Interviewer: What surface of the target does the binder cover?

Designer: A patch of helix, strand and adjoining loops on a long-chain-fatty-acid–CoA ligase from Strongyloidea, possibly just one domain of it. The binder is a nanobody.

Interviewer: We number sequentially along each chain, without an antibody scheme.

The target is: MSYREVEAKVSVVAAGLKDLATGDEPKVVIFAETRAHWLITALACFRANIPIVTVYATLGEDAIAHAIDETGSSILVTSSELLVKVVNLGKRCASLHTLVYFPKVDKAAPEPDLTQFQYVYIT

The starting nanobody is: EVQLVESGGGLVQPGGSLRLSCTASGMIFRINAMGWYRQAPGNQRELAATITSGGTITYADSVKGRFTISRDKNTVYLQMNSLKPEDTAVYYCHLESGHLRHGTLDYWGQGTQVTVSS

Backbone model:
Amino acid sequence: MSYREVEAKVSVVAAGLKDLATGDEPKVVIFAETRAHWLITALACFRANIPIVTVYATLGEDAIAHAIDETGSSILVTSSELLVKVVNLGKRCASLHTLVYFPKVDKAAPEPDLTQFQYVYIT
Amino acid sequence: EVQLVESGGGLVQPGGSLRLSCTASGMIFRINAMGWYRQAPGNQRELAATITSGGTITYADSVKGRFTISRDKNTVYLQMNSLKPEDTAVYYCHLESGHLRHGTLDYWGQGTQVTVSS
Repeated sequence: MSYREVEAKVSVVAAGLKDLATGDEPKVVIFAETRAHWLITALACFRANIPIVTVYATLGEDAIAHAIDETGSSILVTSSELLVKVVNLGKRCASLHTLVYFPKVDKAAPEPDLTQFQYVYIT
Repeated sequence: EVQLVESGGGLVQPGGSLRLSCTASGMIFRINAMGWYRQAPGNQRELAATITSGGTITYADSVKGRFTISRDKNTVYLQMNSLKPEDTAVYYCHLESGHLRHGTLDYWGQGTQVTVSS
């Protein structure tokens, strides 16, 4: 991925997150593996002046729910591979309404039903 | 912003086949439907085929049985078989997206030319 491609993606994601991040003190929880889209998301949050809360990708549903509930975050950013771990959080976490996810690196990863969320796919 | 890029158009003889593809890129809000519209010279843009996120497919009567639409997440395909001269048109990819705050958003590709001629 070229430097120009990274800059373009950061700009698109920053604009989209700023549009999604409404209210007085919006926060984004990121639960994803450390790879290019993780970094793009972090840079986008910085550019949009949105606080980021990170959750280590190997942690389970309880840790993610705790992070969301403690911060009151409404936006969770994750990878396609980790969707199965977070799909039920909409019922569990009252503040969580929006799921943003980025493409698989593992084509075999299952794709769960996301209809309970407002979901956004980052390419 | 969302961008739609079509490919697969070209010149083909009557009875031939083409496969169009279109990929949406950017931050893509919930996809409600994707599809293909076409516009022949001097005519209005008309629906050829649509597929909803729930898998409901609609075809124009003029292409039923000859065209097959399918979708894989942010990419939509149109398999066009048994092409006729009257299928000649610019084919436009369409994305209907749902945004919590902005409602229904419609995105269009630049179009790809399909020409069916001897």

How much is known about the pair?

Designer: Nothing here is measured: structures and binding effects alike are computed guesses, presumably reasonable ones. The starting nanobody has no reliable placement on the target.

Interviewer: What does changing its His102 to Arg do, in the CDR3 loop?

Designer: His102 has no defined contacts, and predicted binding is about unchanged. Arg102 forms a salt bridge with target Asp19, apparently to little benefit, so the start remains the running best.

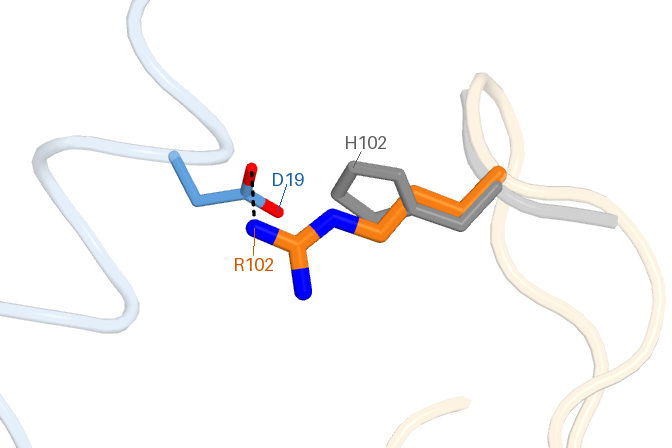
His102 to Arg beside target Asp19, with the old side chain gray, the new one orange and target residues blue. In every panel, a dashed line is a polar contact in that particular model; a bond that most other predictions lack is treated as absent in the text.

Interviewer: And Ile31 to Leu, in CDR1?

Designer: Ile31 has no known partner either. The variant is a poorer predicted binder and remains unplaced, so contacts cannot say why.

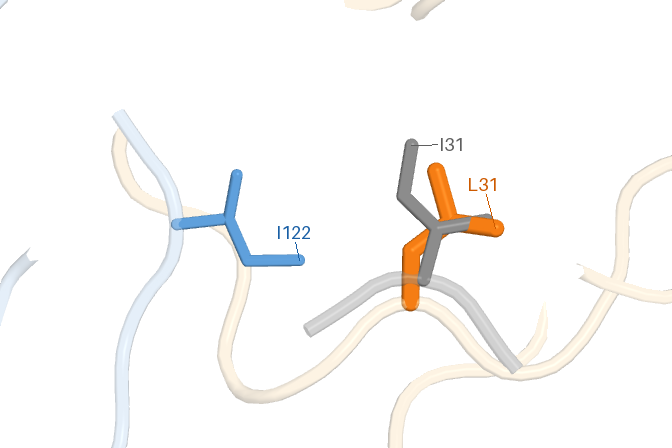
Ile31 to Leu, superimposed, near target Ile122.

Interviewer: What about Ile28 to Val, in the same loop?

Designer: With no established contact to lose, trimming one carbon gives a comparable predicted binder. Its position stays uncertain, and the replacement is not kept.

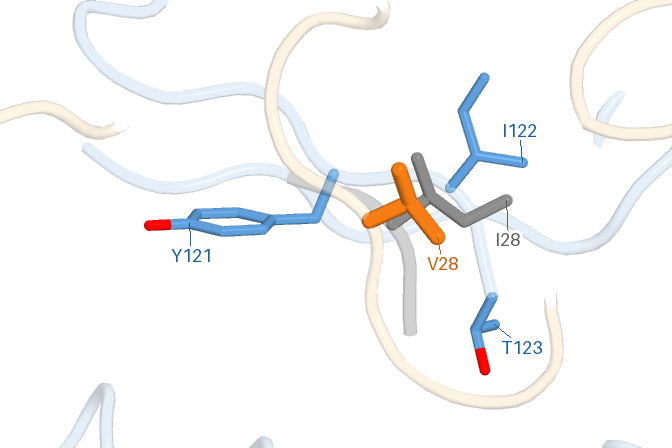
Ile28 to Val with target Tyr121, Ile122 and Thr123.

Interviewer: Arg30 to Trp, also in CDR1?

Designer: Arg30's partners are undefined, and tryptophan makes a poorer predicted binder. A flexible positive side chain becomes a bulky aromatic one, but no dependable structure explains the cost.

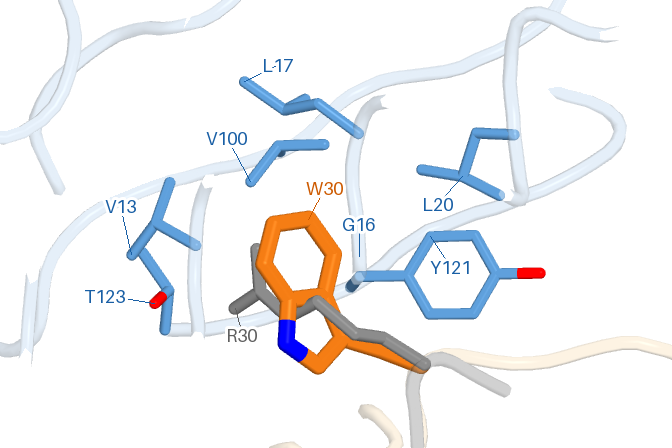
Arg30 to Trp, superimposed, with target residues including Val13, Leu17 and Leu20.

Interviewer: How does Arg30 to Phe compare?

Designer: From the same unplaced arginine, it too yields a poorer predicted binder than the start. No clear docking emerges, though both results suggest that aromatic rings suit this position badly.

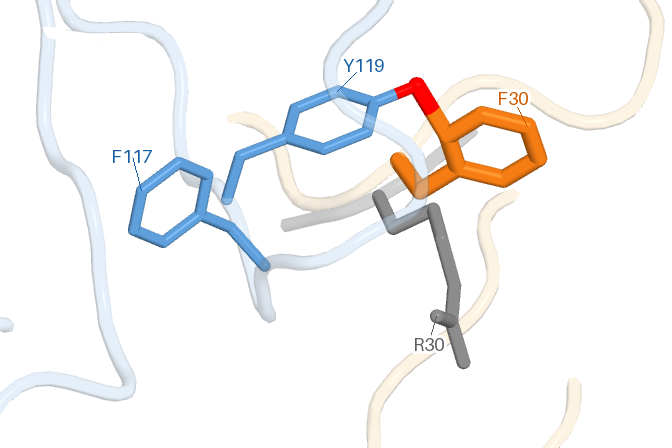
Arg30 to Phe near target Phe117 and Tyr119.

Interviewer: And His102 to Pro?

Designer: The histidine still has no assigned contacts, and this is a poorer predicted binder. Proline may constrain CDR3 awkwardly, but without a settled complex that is speculation.

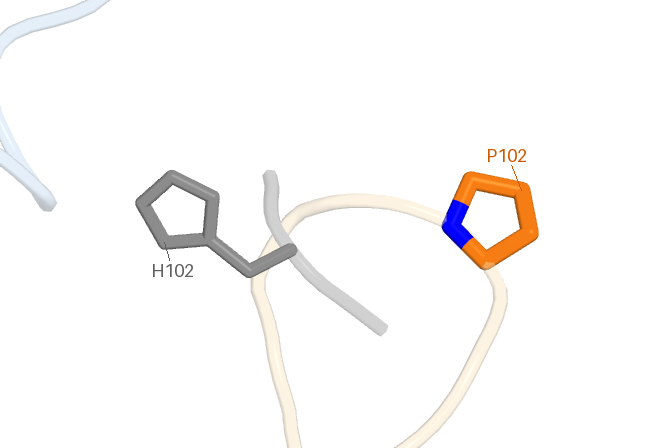
His102 to Pro, superimposed, with no target residue close enough to draw.

Interviewer: What happens with Gly26 to Val, in CDR1?

Designer: Gly26 has no identifiable partner. Valine gives a poorer predicted binder, again unplaced, perhaps because the loop needs glycine's backbone freedom.

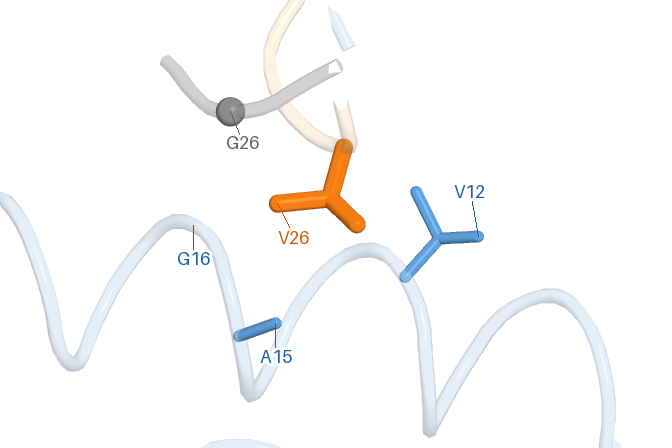
Gly26 to Val, superimposed, near target Val12, Ala15 and Gly16.

Interviewer: And next door, Met27 to Phe?

Designer: Met27 has no dependable contacts in the start. This variant is a better predicted binder and becomes the running best. The nanobody now docks clearly, with Phe27 against target Val13, Gly16, Leu17 and Leu20 on the helix, plus Val100, Val120 and Ile122. The rigid ring probably anchors it in a hydrophobic pocket between helix and strands.

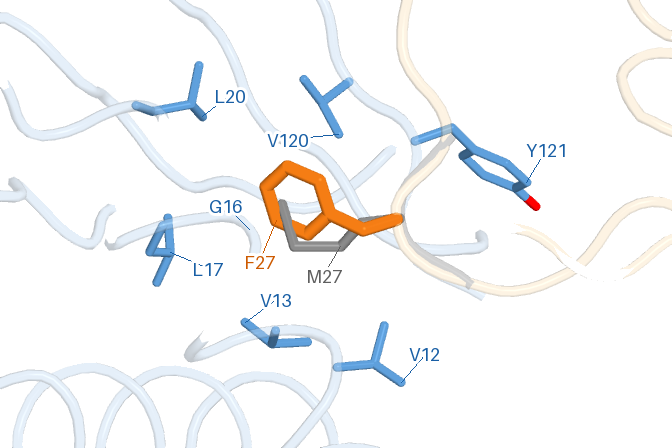
Met27 to Phe among target residues including Val13, Gly16, Leu17, Leu20 and Val120.

Interviewer: On that background, what does Arg30 to Lys do?

Designer: Arg30 hydrogen-bonds to the backbone of target Phe117, and both rests on target Tyr119 and pairs with its backbone. Lysine makes an equivalent predicted binder, so arginine stays. Both Tyr119 contacts survive while the Phe117 bond goes, suggesting that bond is dispensable.

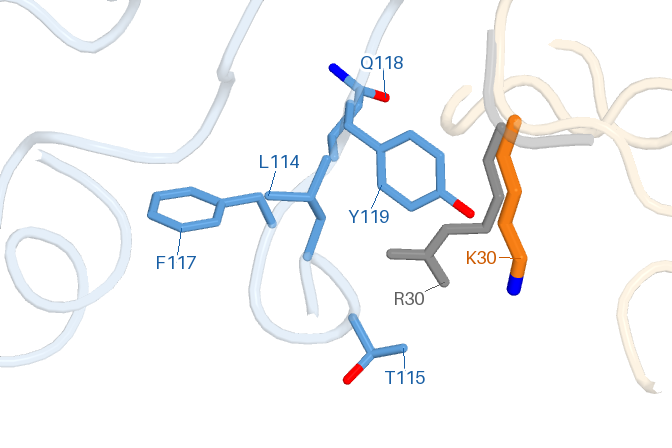
Arg30 to Lys with target residues including Thr115, Phe117 and Tyr119.

Interviewer: What about Ile31 to Trp?

Designer: Ile31 makes no consistent contact with the target, yet the variant is a far poorer predicted binder and loses its defined placement. Since leucine also hurts, isoleucine may support the loop's shape. Interface contacts don't explain it.

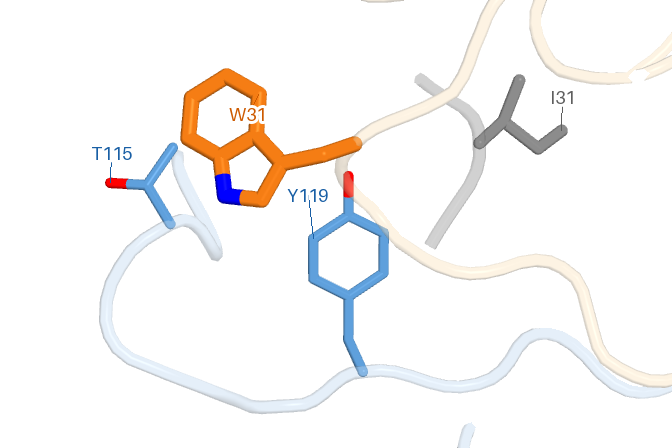
Ile31 to Trp, superimposed, near target Thr115 and Tyr119.

Interviewer: How does Gly26 to Val fare with Phe27 present?

Designer: Here the glycine's backbone hydrogen-bonds with target Thr123. The result is a far poorer predicted binder, with no trustworthy docking. A branched side chain may crowd this spot or distort the backbone that makes those bonds.

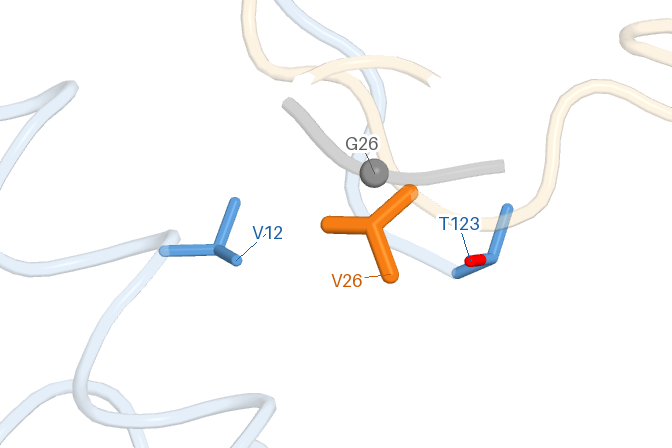
Gly26 to Val beside target Val12 and Thr123.

Interviewer: And Ile28 to Val on this background?

Designer: Ile28 lies against target Tyr121, and their backbones hydrogen-bond. This time valine makes a poorer predicted binder, and the placement becomes uncertain. The extra carbon presumably matters only once there is an interface to pack into.

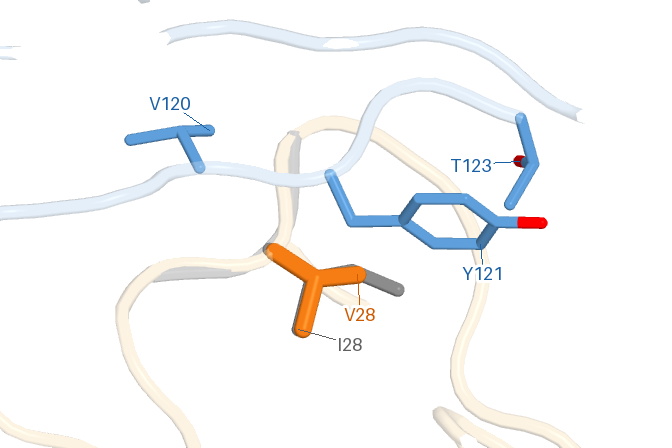
Ile28 to Val with target Val120, Tyr121 and Thr123.

Interviewer: What comes of Phe27 to Asp?

Designer: Phe27 occupies the pocket between the target's helix and strands. With aspartate, the nanobody is a far poorer predicted binder and no longer settles into place. The likely reason is that a short, charged group is costly to bury and cannot replace the ring's packing.

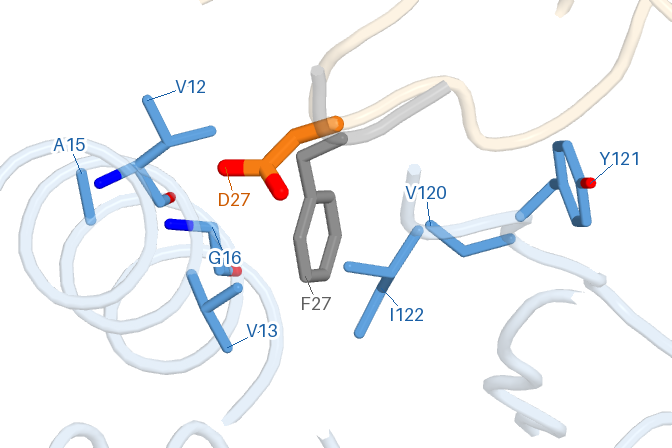
Phe27 to Asp, superimposed, with target residues including Val13, Gly16, Val120 and Ile122.

Interviewer: And Phe29 to Tyr, further along CDR1?

Designer: Phe29 touches target Leu20 and Val120. Tyrosine gives a better predicted binder, the new running best. It keeps that packing and adds a hydrogen bond to target Asp19, although binder Phe27 loses contact with target Val100. The hydroxyl plausibly suits the polar rim of the hydrophobic patch.

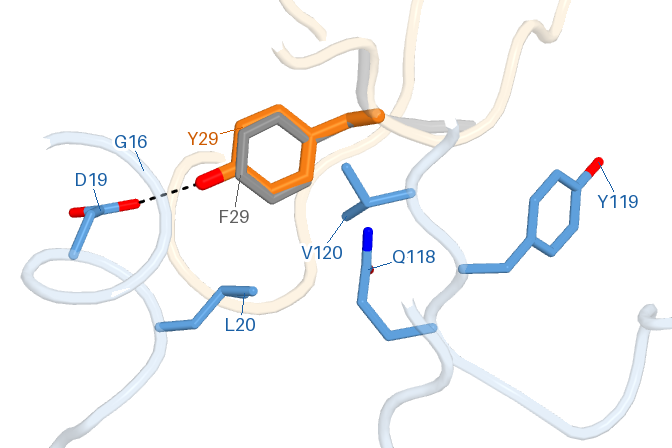
Phe29 to Tyr with target residues including Asp19, Leu20 and Val120.

Interviewer: In CDR3, what does Leu100 to Asp do?

Designer: Leu100 sits against target Gln118 and hydrogen-bonds to it through its own backbone. The variant is a better predicted binder and is carried forward. Asp100 keeps the same contacts, while binder Arg30 loses bonds to the backbones of target Thr115 and Phe117, so contacts don't account for the gain. Aspartate may simply suit polar surroundings better.

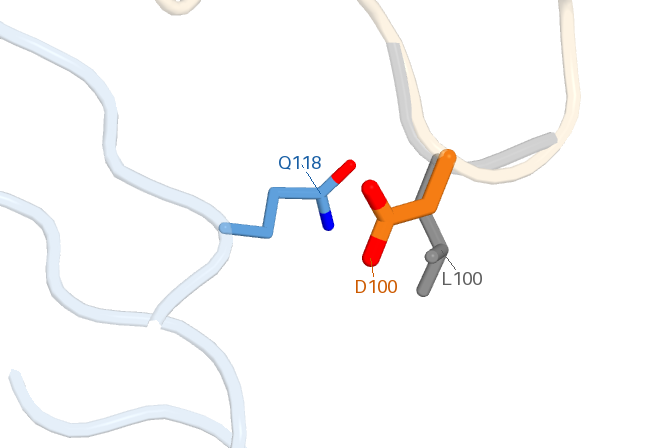
Leu100 to Asp beside target Gln118.

Interviewer: What about His102 to Val?

Designer: His102 now hydrogen-bonds to target Asp19. Valine produces a better predicted binder, which becomes the running best, though it only grazes Asp19. Binder His99 trades its Asp19 bond for one to target Thr98 and settles against target Leu20 and Gln118. Meanwhile, binder Tyr29 loses its Asp19 bond, and binder Lys73 its hydrogen bond to target Tyr101. The benefit may come indirectly, through His99's new fit.

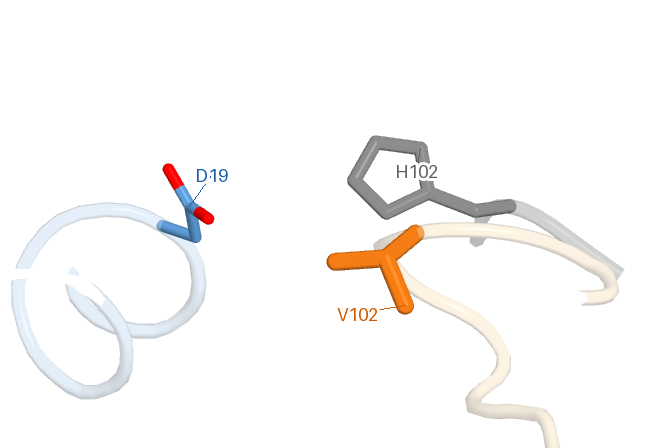
His102 to Val beside target Asp19.

Interviewer: And Phe27 to Met?

Designer: The ring currently touches target Val13, Gly16, Leu17, Leu20, Val120 and Ile122. Restoring methionine makes a far poorer predicted binder. It reaches target Val100 but misses both leucines. Binder Arg101 also leaves target His97, while binder Arg30 regains its bond to target Phe117. Hydrophobicity alone seems insufficient, and the pocket probably needs the ring's breadth.

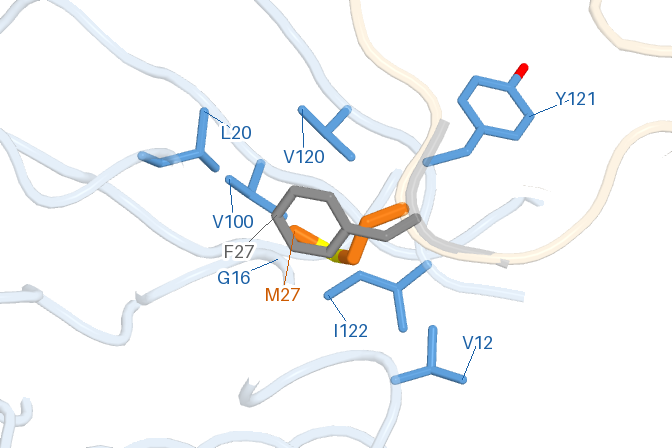
Phe27 to Met with target residues including Gly16, Leu20, Val100, Val120 and Ile122.

Interviewer: Which design comes out best overall?

Designer: The one combining Met27 to Phe, Phe29 to Tyr, Leu100 to Asp and His102 to Val. It is a far better predicted binder than the start, with a confidently modelled interface.

Its sequence is: EVQLVESGGGLVQPGGSLRLSCTASGFIYRINAMGWYRQAPGNQRELAATITSGGTITYADSVKGRFTISRDKNTVYLQMNSLKPEDTAVYYCHLESGHDRVGTLDYWGQGTQVTVSS

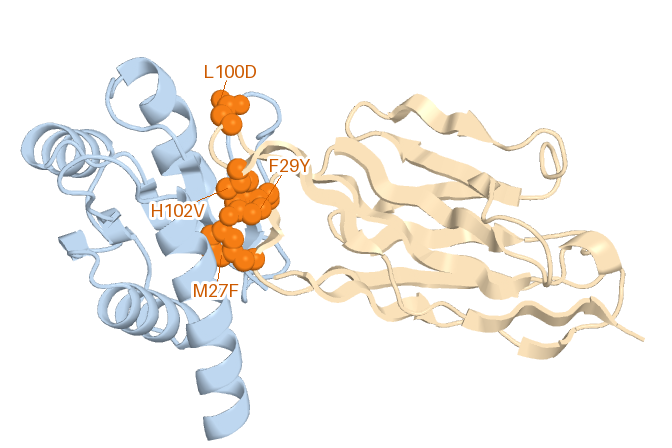
The whole final complex, with the target pale blue, the binder pale orange and side chains that differ from the start as orange spheres.

Interviewer: So what does this target want from a binder?

Designer: The predictions favor a CDR1 that runs along the target's strand, with binder Gly26, Ile28 and Arg30 pairing backbone to backbone with target Thr123, Tyr121 and Tyr119. Above all, they favor phenylalanine at binder position 27, in the hydrophobic pocket. Around it they prefer glycine at 26, isoleucine at 28 and 31, and arginine or lysine at 30. Tyrosine suits 29, though its bond to target Asp19 does not persist.

In CDR3 they favor aspartate at 100 and valine at 102, for less certain reasons. Binder His99 and Arg101 add packing and hydrogen bonds around target Leu20, Ser74, His97 and Thr98. Framework Lys73 and Asn74 rest on target Tyr121, and Lys73 forms a salt bridge with target Glu111, but no variant tests these four binder positions.

The predictions argue against aspartate or methionine at 27, valine at 26 or 28, and leucine or tryptophan at 31, even though that position lacks a steady target contact. On the starting background, they also disfavor aromatic rings at 30 and proline at 102.